Side-chain swaps in a minibinder against a RelE/ParE family toxin

The target was a RelE/ParE family toxin from a type II toxin-antitoxin system of Chryseobacterium. The site spanned helices, a strand and an adjoining loop.

Target sequence: MQKKIRNPFWISTTLLKVLRKNYLMKKAKIVISKNANFDLKEISDWYNRLNKKLIWIFLKDFKEKVKYISENPLACETRYENYRIAFLKKFPFGIHYSYNAEENIIEIYSVFHTSRNTKQLEDRK

Starting binder, 64 residues: MKFKVVTVQADFDENEEGAEEKLKEKKEEAKEEVRKDEEYKDYEIIEIFEFPNGVFIFLLEPKN

Co-folded model of the target and the binder:
């Protein structure tokens, strides 16, 4: 939504802020579902048993991929029932999400190992 | 002792004027929420993964 301009002396600053918001691509709002939060805790518990330093690296990889999809919500193709999958770079997990273009919201509803299938995801609903 | 992962989702409008300053405020509020939680009283925040829309993921380590 564009701001009303009330004073010409502030046009350069206020107008630039409005133009950046309206012209530059807006980042999508990220919502992490209860299921996705549970998945992140399960993954961290698993890496705690192997090498706890892997949790830090995993979360960094996850953050970088979430940043990417928030900036590029349509980049990954729809895979099934309007869900998309973005794969982590360093770890064998996919971020399963949907994008609501009207609200500009990405809902992350699962973080699954790449060997899991979509039937397991559907059973969570 | 094992790490814990905690997610806090703040109510935040990134399109609002002053959003960058408000995000910093929401981050501090989220940190306090975690620190005051009895479940995590024996834990220390060692990393915060911050998202621009007010989602914060905390990595916690036992104090001992």
């Amino acid at each position: 939504m564009q701001k009303k301009i009330r004073n010409p002396f502030w046009i350069s600053t206020t107008l630039l802020k409005v133009l950046r918001k309206n012209y530059l691509m807006k980042k999508a709002k990220i919502v992490i579902s209860k299921n996705a939060n549970f998945d992140l805790k399960e993954i961290s518990d698993w890496y705690n048993r192997l090498n706890k330093k892997l949790i830090w690296i995993f979360l960094k990889d996850f953050k970088e991929k979430v940043k990417y999809i928030s900036e590029n919500p349509l980049a990954c193709e729809t895979r099934y029932e309007n869900y998309r999958i973005a794969f982590l770079k360093k770890f064998p997990f996919g971020i399963h999400y949907s994008y609501n273009a009207e609200e500009n919201i990405i809902e992350i509803y699962s973080v699954f190992h790449t060997s899991r299938n979509t039937k397991q995801l559907e059973d969570r609903k | 002792m094992k790490f814990k992962v905690v997610t806090v989702q703040a109510d935040f409008d990134e399109n609002e004027e002053g959003a960058e300053e408000k995000l910093k405020e929401k981050k501090e509020e989220a940190k306090e929420e975690v620190r005051k939680d009895e479940e995590y009283k024996d834990y220390e925040i060692i990393e915060i993964f911050e998202f621009p829309n007010g989602v914060f993921i905390f990595l916690l380590e036992p104090k001992n």

All structures and outcomes here were computed, and experiments might show something different.

1. The first trial put leucine in place of Phe3, in a binder loop. The starting design had no reliable placement on the target, so the phenylalanine's contacts were unknown. Predicted binding was far stronger, and this became the running best. Leu3 lay against target Lys52 and Ile55 and made a backbone hydrogen bond to Asn48. A smaller, branched hydrophobic side chain probably fitted this helical surface better than a rigid ring.

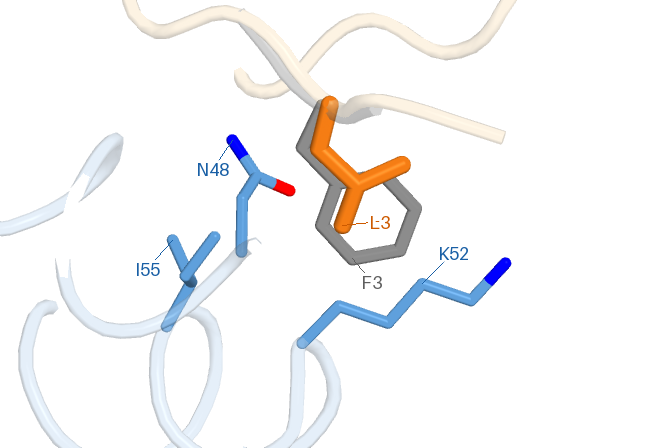
Leucine (orange) in place of binder Phe3 (gray), with target Asn48, Lys52 and Ile55 (blue). Here and below, any dashes link polar atoms that lie close in one sampled model; some don't hold up in repeat predictions, and the text doesn't count them.

2. Histidine went in place of Phe49 and valine in place of Ile57, on the binder's second and third strands. Phe49 had touched target Trp56, Leu59, Lys60 and Lys63, and Ile57 had touched target Leu59 and Phe62. The pair scored far below the running best and was dropped. No dependable complex emerged. Added polarity at 49, lost bulk at 57, or both may have spoiled the cover over this hydrophobic patch.

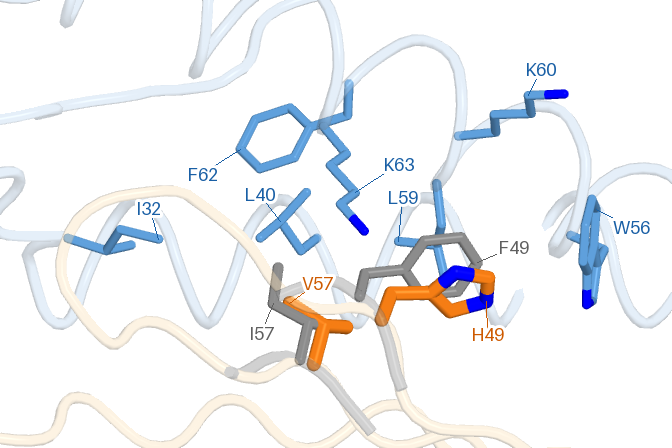
Histidine and valine in place of binder Phe49 and Ile57, with target residues including Trp56, Leu59 and Phe62.

3. This trial combined glycine in place of loop residue Lys2 with methionine in place of the binder's third-strand Leu59. Lys2 had formed a salt bridge with target Asp45 and rested on Asn48, while the leucine had met target Trp56. Predicted affinity was lower, and neither swap was kept. Gly2 only grazed Asn48, although Met59 reached target Ile55, Trp56 and Leu59. Among other shifts, binder Glu61 gained a salt bridge to target Lys52, and binder Glu47 lost a hydrogen bond to Trp56. Glycine may have loosened the loop, but its effect was not isolated.

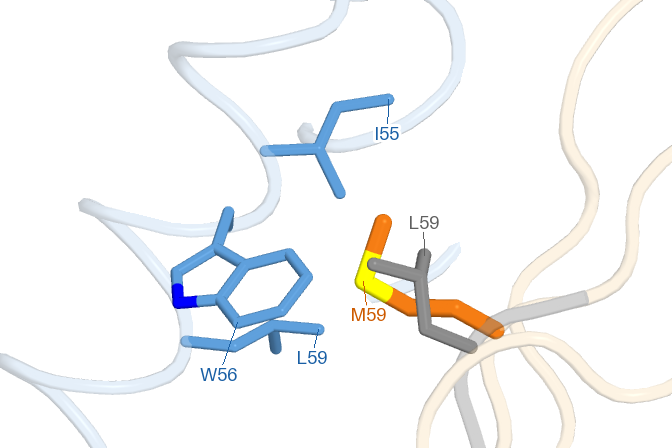
Methionine in place of binder Leu59, with target Ile55, Trp56 and Leu59.

4. The binder's strands received aspartate in place of Phe51 and tyrosine in place of Ile57. Phe51 had covered target Phe62, Lys63 and Val66, and Ile57 had met target Leu59 and Phe62. The combination was predicted to be severely damaging, and the binder lost its defined position. Burying a charge against hydrophobic residues is costly, and tyrosine may have crowded the interface, so either swap could have been responsible.

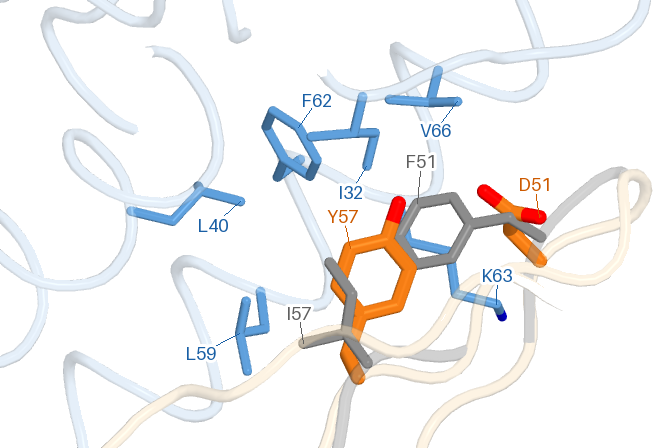
Aspartate and tyrosine in place of binder Phe51 and Ile57, with target residues including Leu59, Phe62 and Val66.

5. Valine was tried in place of Gln9, on the binder's first strand. The glutamine had leaned on target Ile32 and hydrogen-bonded to its backbone. Predicted binding was much weaker, with no trustworthy bound arrangement. Valine generally suits strands, but its short, nonpolar side chain presumably could not replace that bond.

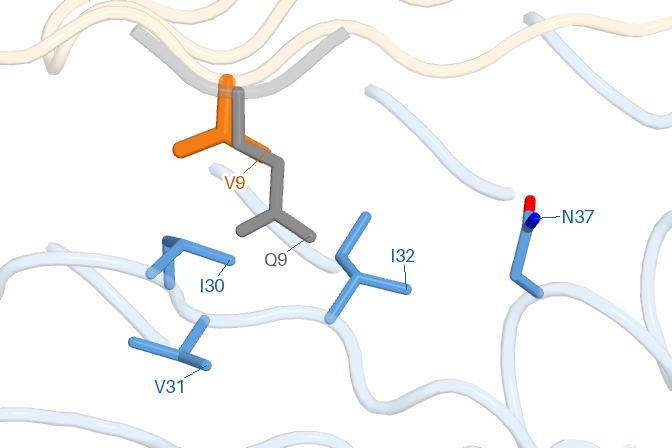
Valine in place of binder Gln9, with target Ile30, Val31, Ile32 and Asn37.

6. Isoleucine in place of Gln9 altered the same contact with target Ile32. This design scored far below the running best and could not be placed reliably. A larger hydrophobic group than valine was no remedy, suggesting that glutamine's reach and polar tip mattered.

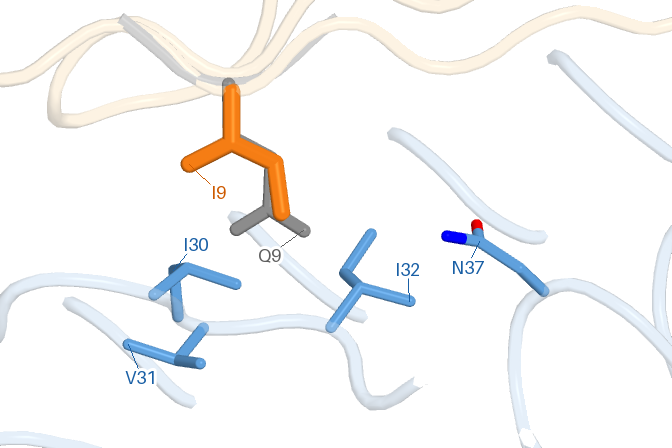
Isoleucine in place of binder Gln9, with target Ile30, Val31, Ile32 and Asn37.

7. The swap was valine in place of binder Phe49, whose ring had spanned target Trp56, Leu59, Lys60 and Lys63. Predicted affinity was far lower, and the binding geometry became uncertain. Valine was probably too small to cover the tryptophan, the leucine and the lysines' hydrocarbon stems.

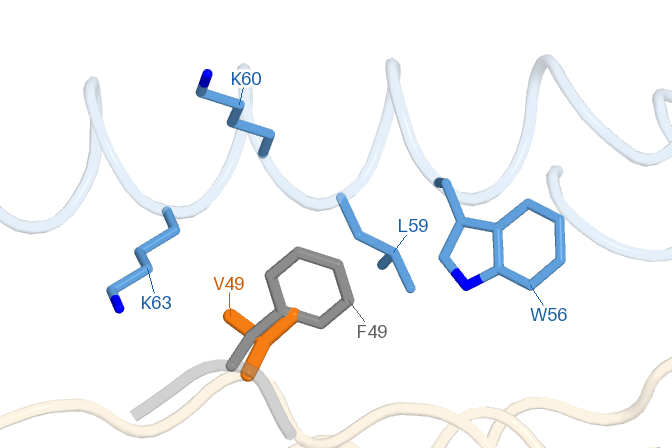
Valine in place of binder Phe49, with target Trp56, Leu59, Lys60 and Lys63.

8. Proline in place of Leu3 came with tryptophan in place of Phe49. Leu3 had engaged target Asn48, Lys52 and Ile55, and Phe49 the patch around target Trp56. Together the swaps were predicted to be highly damaging. No credible complex remained to inspect. Proline may have distorted the loop backbone, or tryptophan may have been too large for the space at 49.

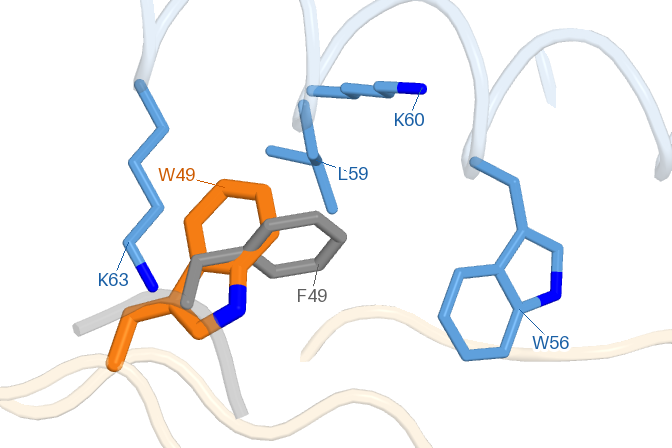
Tryptophan in place of binder Phe49, with target Trp56, Leu59, Lys60 and Lys63.

9. The binder took asparagine in place of Leu3 and tyrosine in place of Gln9. The leucine had contacted target Asn48, Lys52 and Ile55, and the glutamine had bonded to the backbone of target Ile32. Predicted binding was far weaker, without a settled orientation. Asparagine gave up hydrophobic surface and tyrosine would hold its polar group differently from glutamine, either of which might explain the loss.

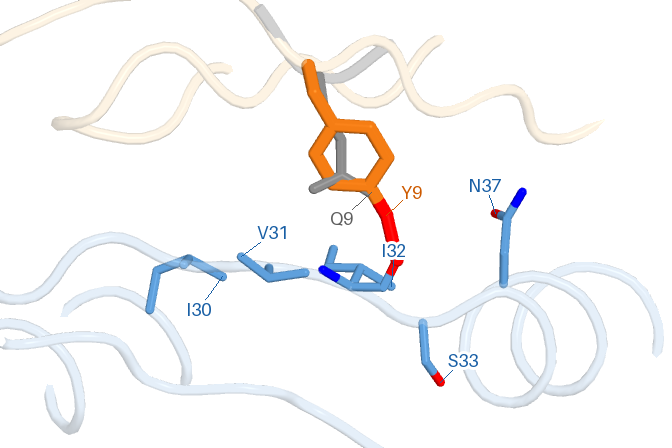
Tyrosine in place of binder Gln9, with target residues including Ile30, Ile32 and Asn37.

10. Tyrosine went in place of Met1, which had only brushed target Lys52 from the binder's tip. The swap was predicted to be tolerated, with no clear gain, and was not kept. Tyr1 lay on target Lys52 and Ile55 and made a backbone hydrogen bond to Asn48, while binder Leu3 lost its Asn48 bond and Lys52 contact and reached target Leu59. The tyrosine seemed largely to take over existing interactions.

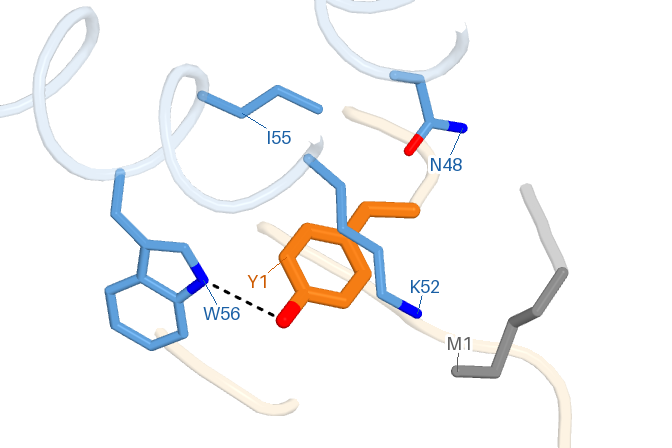
Tyrosine in place of binder Met1, with the old binder overlaid on the new pose and target Asn48, Lys52, Ile55 and Trp56.

11. Alanine was put in place of Leu23, a residue of the binder's helix with no lasting target contact. The design scored above the running best and replaced it. Ala23 made no steady contact either. Binder Pro52 took over from Asn53 against target Ile30, and binder Glu47 lost its hydrogen bond to target Trp56. These shifts did not clearly explain the gain.

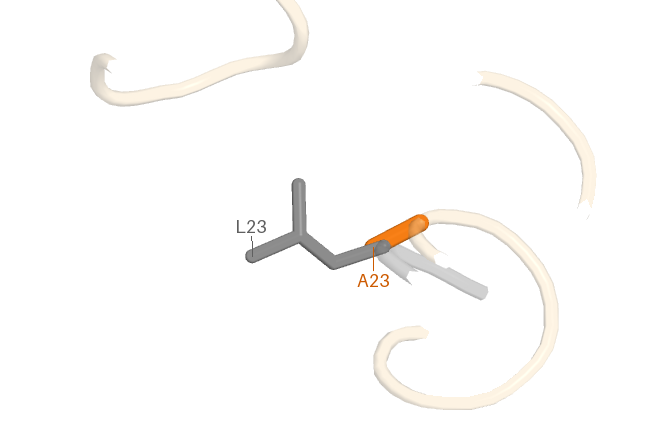
Alanine in place of binder Leu23, with no target residue near enough to draw.

12. This trial put tryptophan in place of both Phe49 and Leu59 of the binder. Both had touched target Trp56, and Phe49 also target Leu59, Lys60 and Lys63. Predicted affinity was much lower, and no reliable placement survived. Crowding was plausible, and both designs carrying Trp49 had fared badly, although that swap was never tested alone.

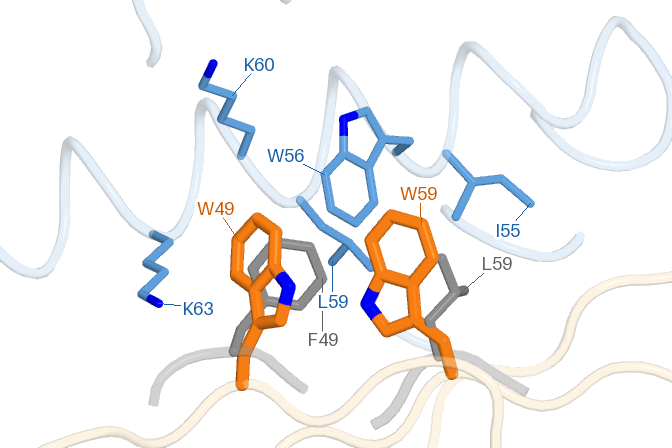
Tryptophans in place of binder Phe49 and Leu59, with target residues including Ile55, Trp56 and Leu59.

13. Histidine in place of Lys2 was paired with lysine in place of second-strand Glu47. In the running best, Lys2 touched only target Asn48, and Glu47 rested on target Trp56. Predicted binding was about the same, so neither was adopted. Both new residues kept those contacts, suggesting that charge mattered little there, unless opposing effects cancelled.

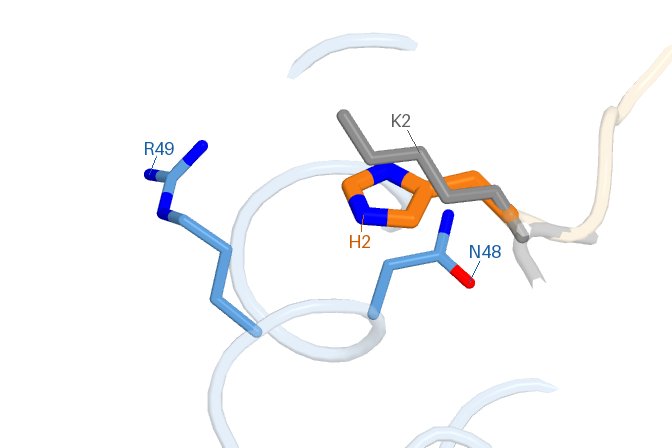
Histidine in place of binder Lys2, with target Asn48 and Arg49.

14. Tyrosine was tried in place of Pro52, which had met target Ile30 from the binder's second strand. It scored roughly level with the running best and was set aside. The ring lay against target Lys27 and Ala28 instead, apparently an even trade.

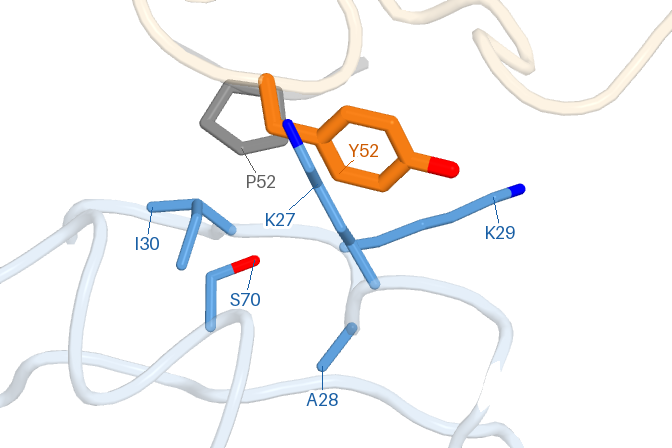
Tyrosine in place of binder Pro52, with target residues including Lys27, Ala28 and Ile30.

15. Proline went in place of Met1 and leucine in place of Phe51. Met1 had skimmed target Lys52, and Phe51 had covered target Phe62, Lys63 and Val66. The pair was predicted to be advantageous and was carried forward. Pro1 made a backbone hydrogen bond to Lys52, while Leu51 kept the ring's partners. The new bond or an easier hydrophobic fit may have helped, but the trial could not separate them.

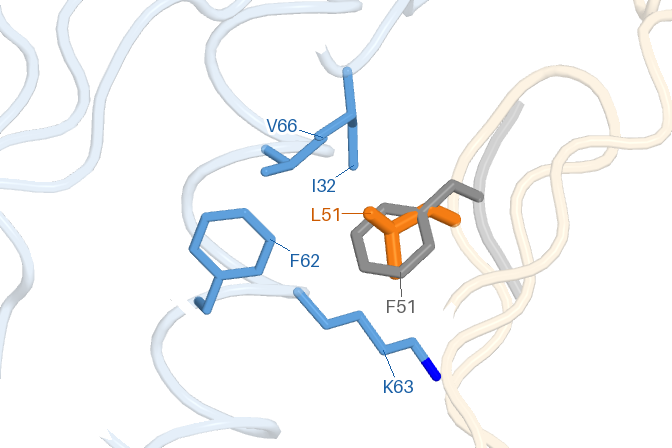
Leucine in place of binder Phe51, with target Ile32, Phe62, Lys63 and Val66.

16. The binder's loops received leucine in place of Lys2 and tryptophan in place of Asp11. Lys2 had touched target Asn48, and Asp11 had formed a salt bridge with target Lys29. Predicted affinity was higher, and both swaps were kept. Leu2 stayed on Asn48, while Trp11 lay across target Lys29 and Val31 and hydrogen-bonded to the backbone of Ile30. That broader contact may have outweighed an exposed salt bridge, though Leu2 could also have contributed.

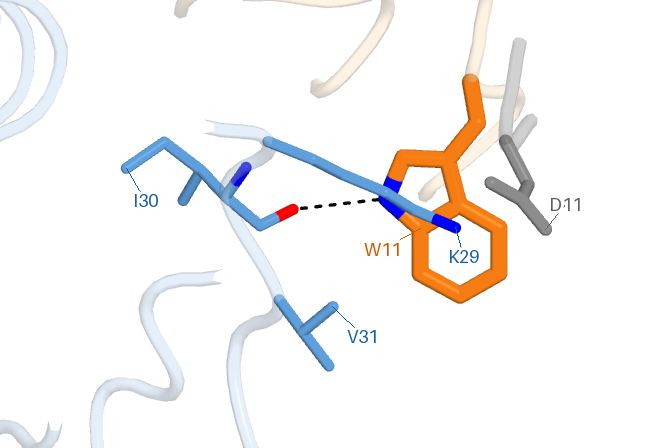
Tryptophan in place of binder Asp11, with target Lys29, Ile30 and Val31.

17. Lysine in place of Glu20 reversed a charge on the binder's helix, at a position with no persistent target contact. Predicted binding was essentially unchanged, and the running best stood. Lys20 also found no steady partner, which probably explained the indifference.

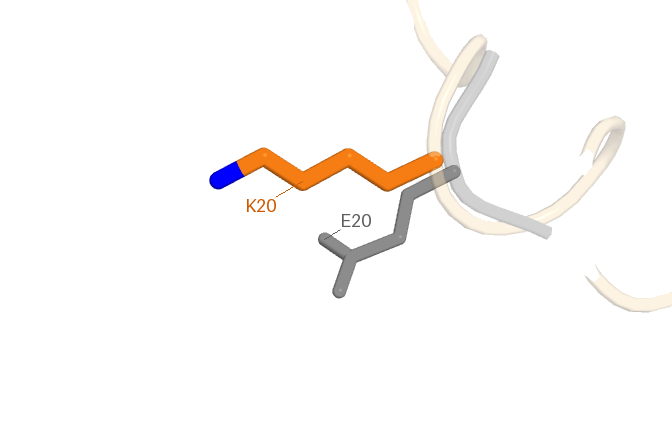
Lysine in place of binder Glu20, with no target residue near enough to draw.

18. Leucine went in place of Ala10, a binder loop residue without a stable target contact. Predicted binding was stronger, and the swap was kept. Leu10 gained no such contact itself, but binder Glu14 reached target Lys27, and binder Asn53 touched target Ile30 and bonded to its backbone. Binder Phe49, Pro52 and Val55 lost contact with target Lys63, Lys67 and Ile32, respectively. The benefit may have come indirectly, through a repositioned loop.

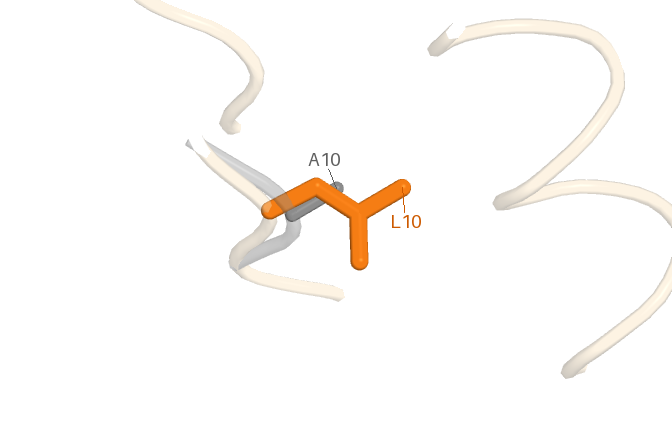
Leucine in place of binder Ala10, with no target residue near enough to draw.

The overall best design came from trial 18 and carried Pro1, Leu2, Leu3, Leu10, Trp11, Ala23 and Leu51. It scored far above the start, with a confidently modelled interface.

Final binder: PLLKVVTVQLWFDENEEGAEEKAKEKKEEAKEEVRKDEEYKDYEIIEIFELPNGVFIFLLEPKN

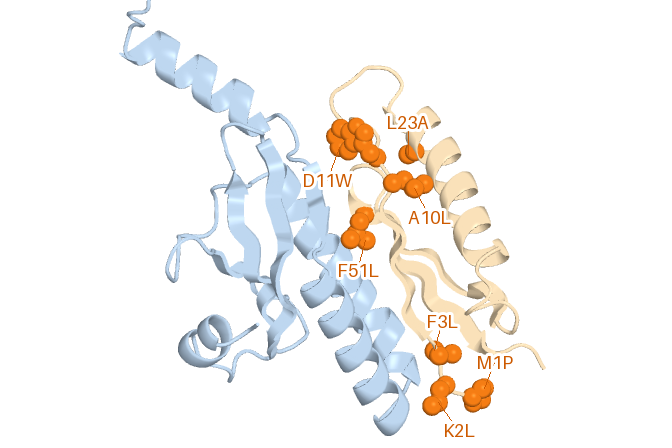
The final complex, with the target pale blue, the binder pale orange and side chains that differ from the start as orange spheres.

The predictions favored closely sized hydrophobic side chains against the target's helical surface. Leucine at binder position 3, beside target Lys52, Ile55 and Trp56, gave the largest gain. Phenylalanine was preferred at 49, over target Trp56, Leu59 and Lys60. Leucine or phenylalanine at 51 covered target Phe62 and Val66, and isoleucine at 57 met target Leu59 and Phe62.

Along the target's strand, the predictions favored hydrogen bonds to the backbone, made by binder Gln9 to Ile32 and binder Asn53 to Ile30. Tryptophan at 11, which finally retained only its contact with target Lys29, was favored together with Leu2, as was Pro1 with Leu51. Binder Leu10 and Ala23 helped without steady contacts of their own.

The clearest swaps to avoid were valine at 49 and valine or isoleucine at 9. Paired trials also cast doubt on histidine or tryptophan at 49, aspartate at 51, valine or tyrosine at 57, proline or asparagine at 3, tyrosine at 9, glycine at 2, and methionine or tryptophan at 59.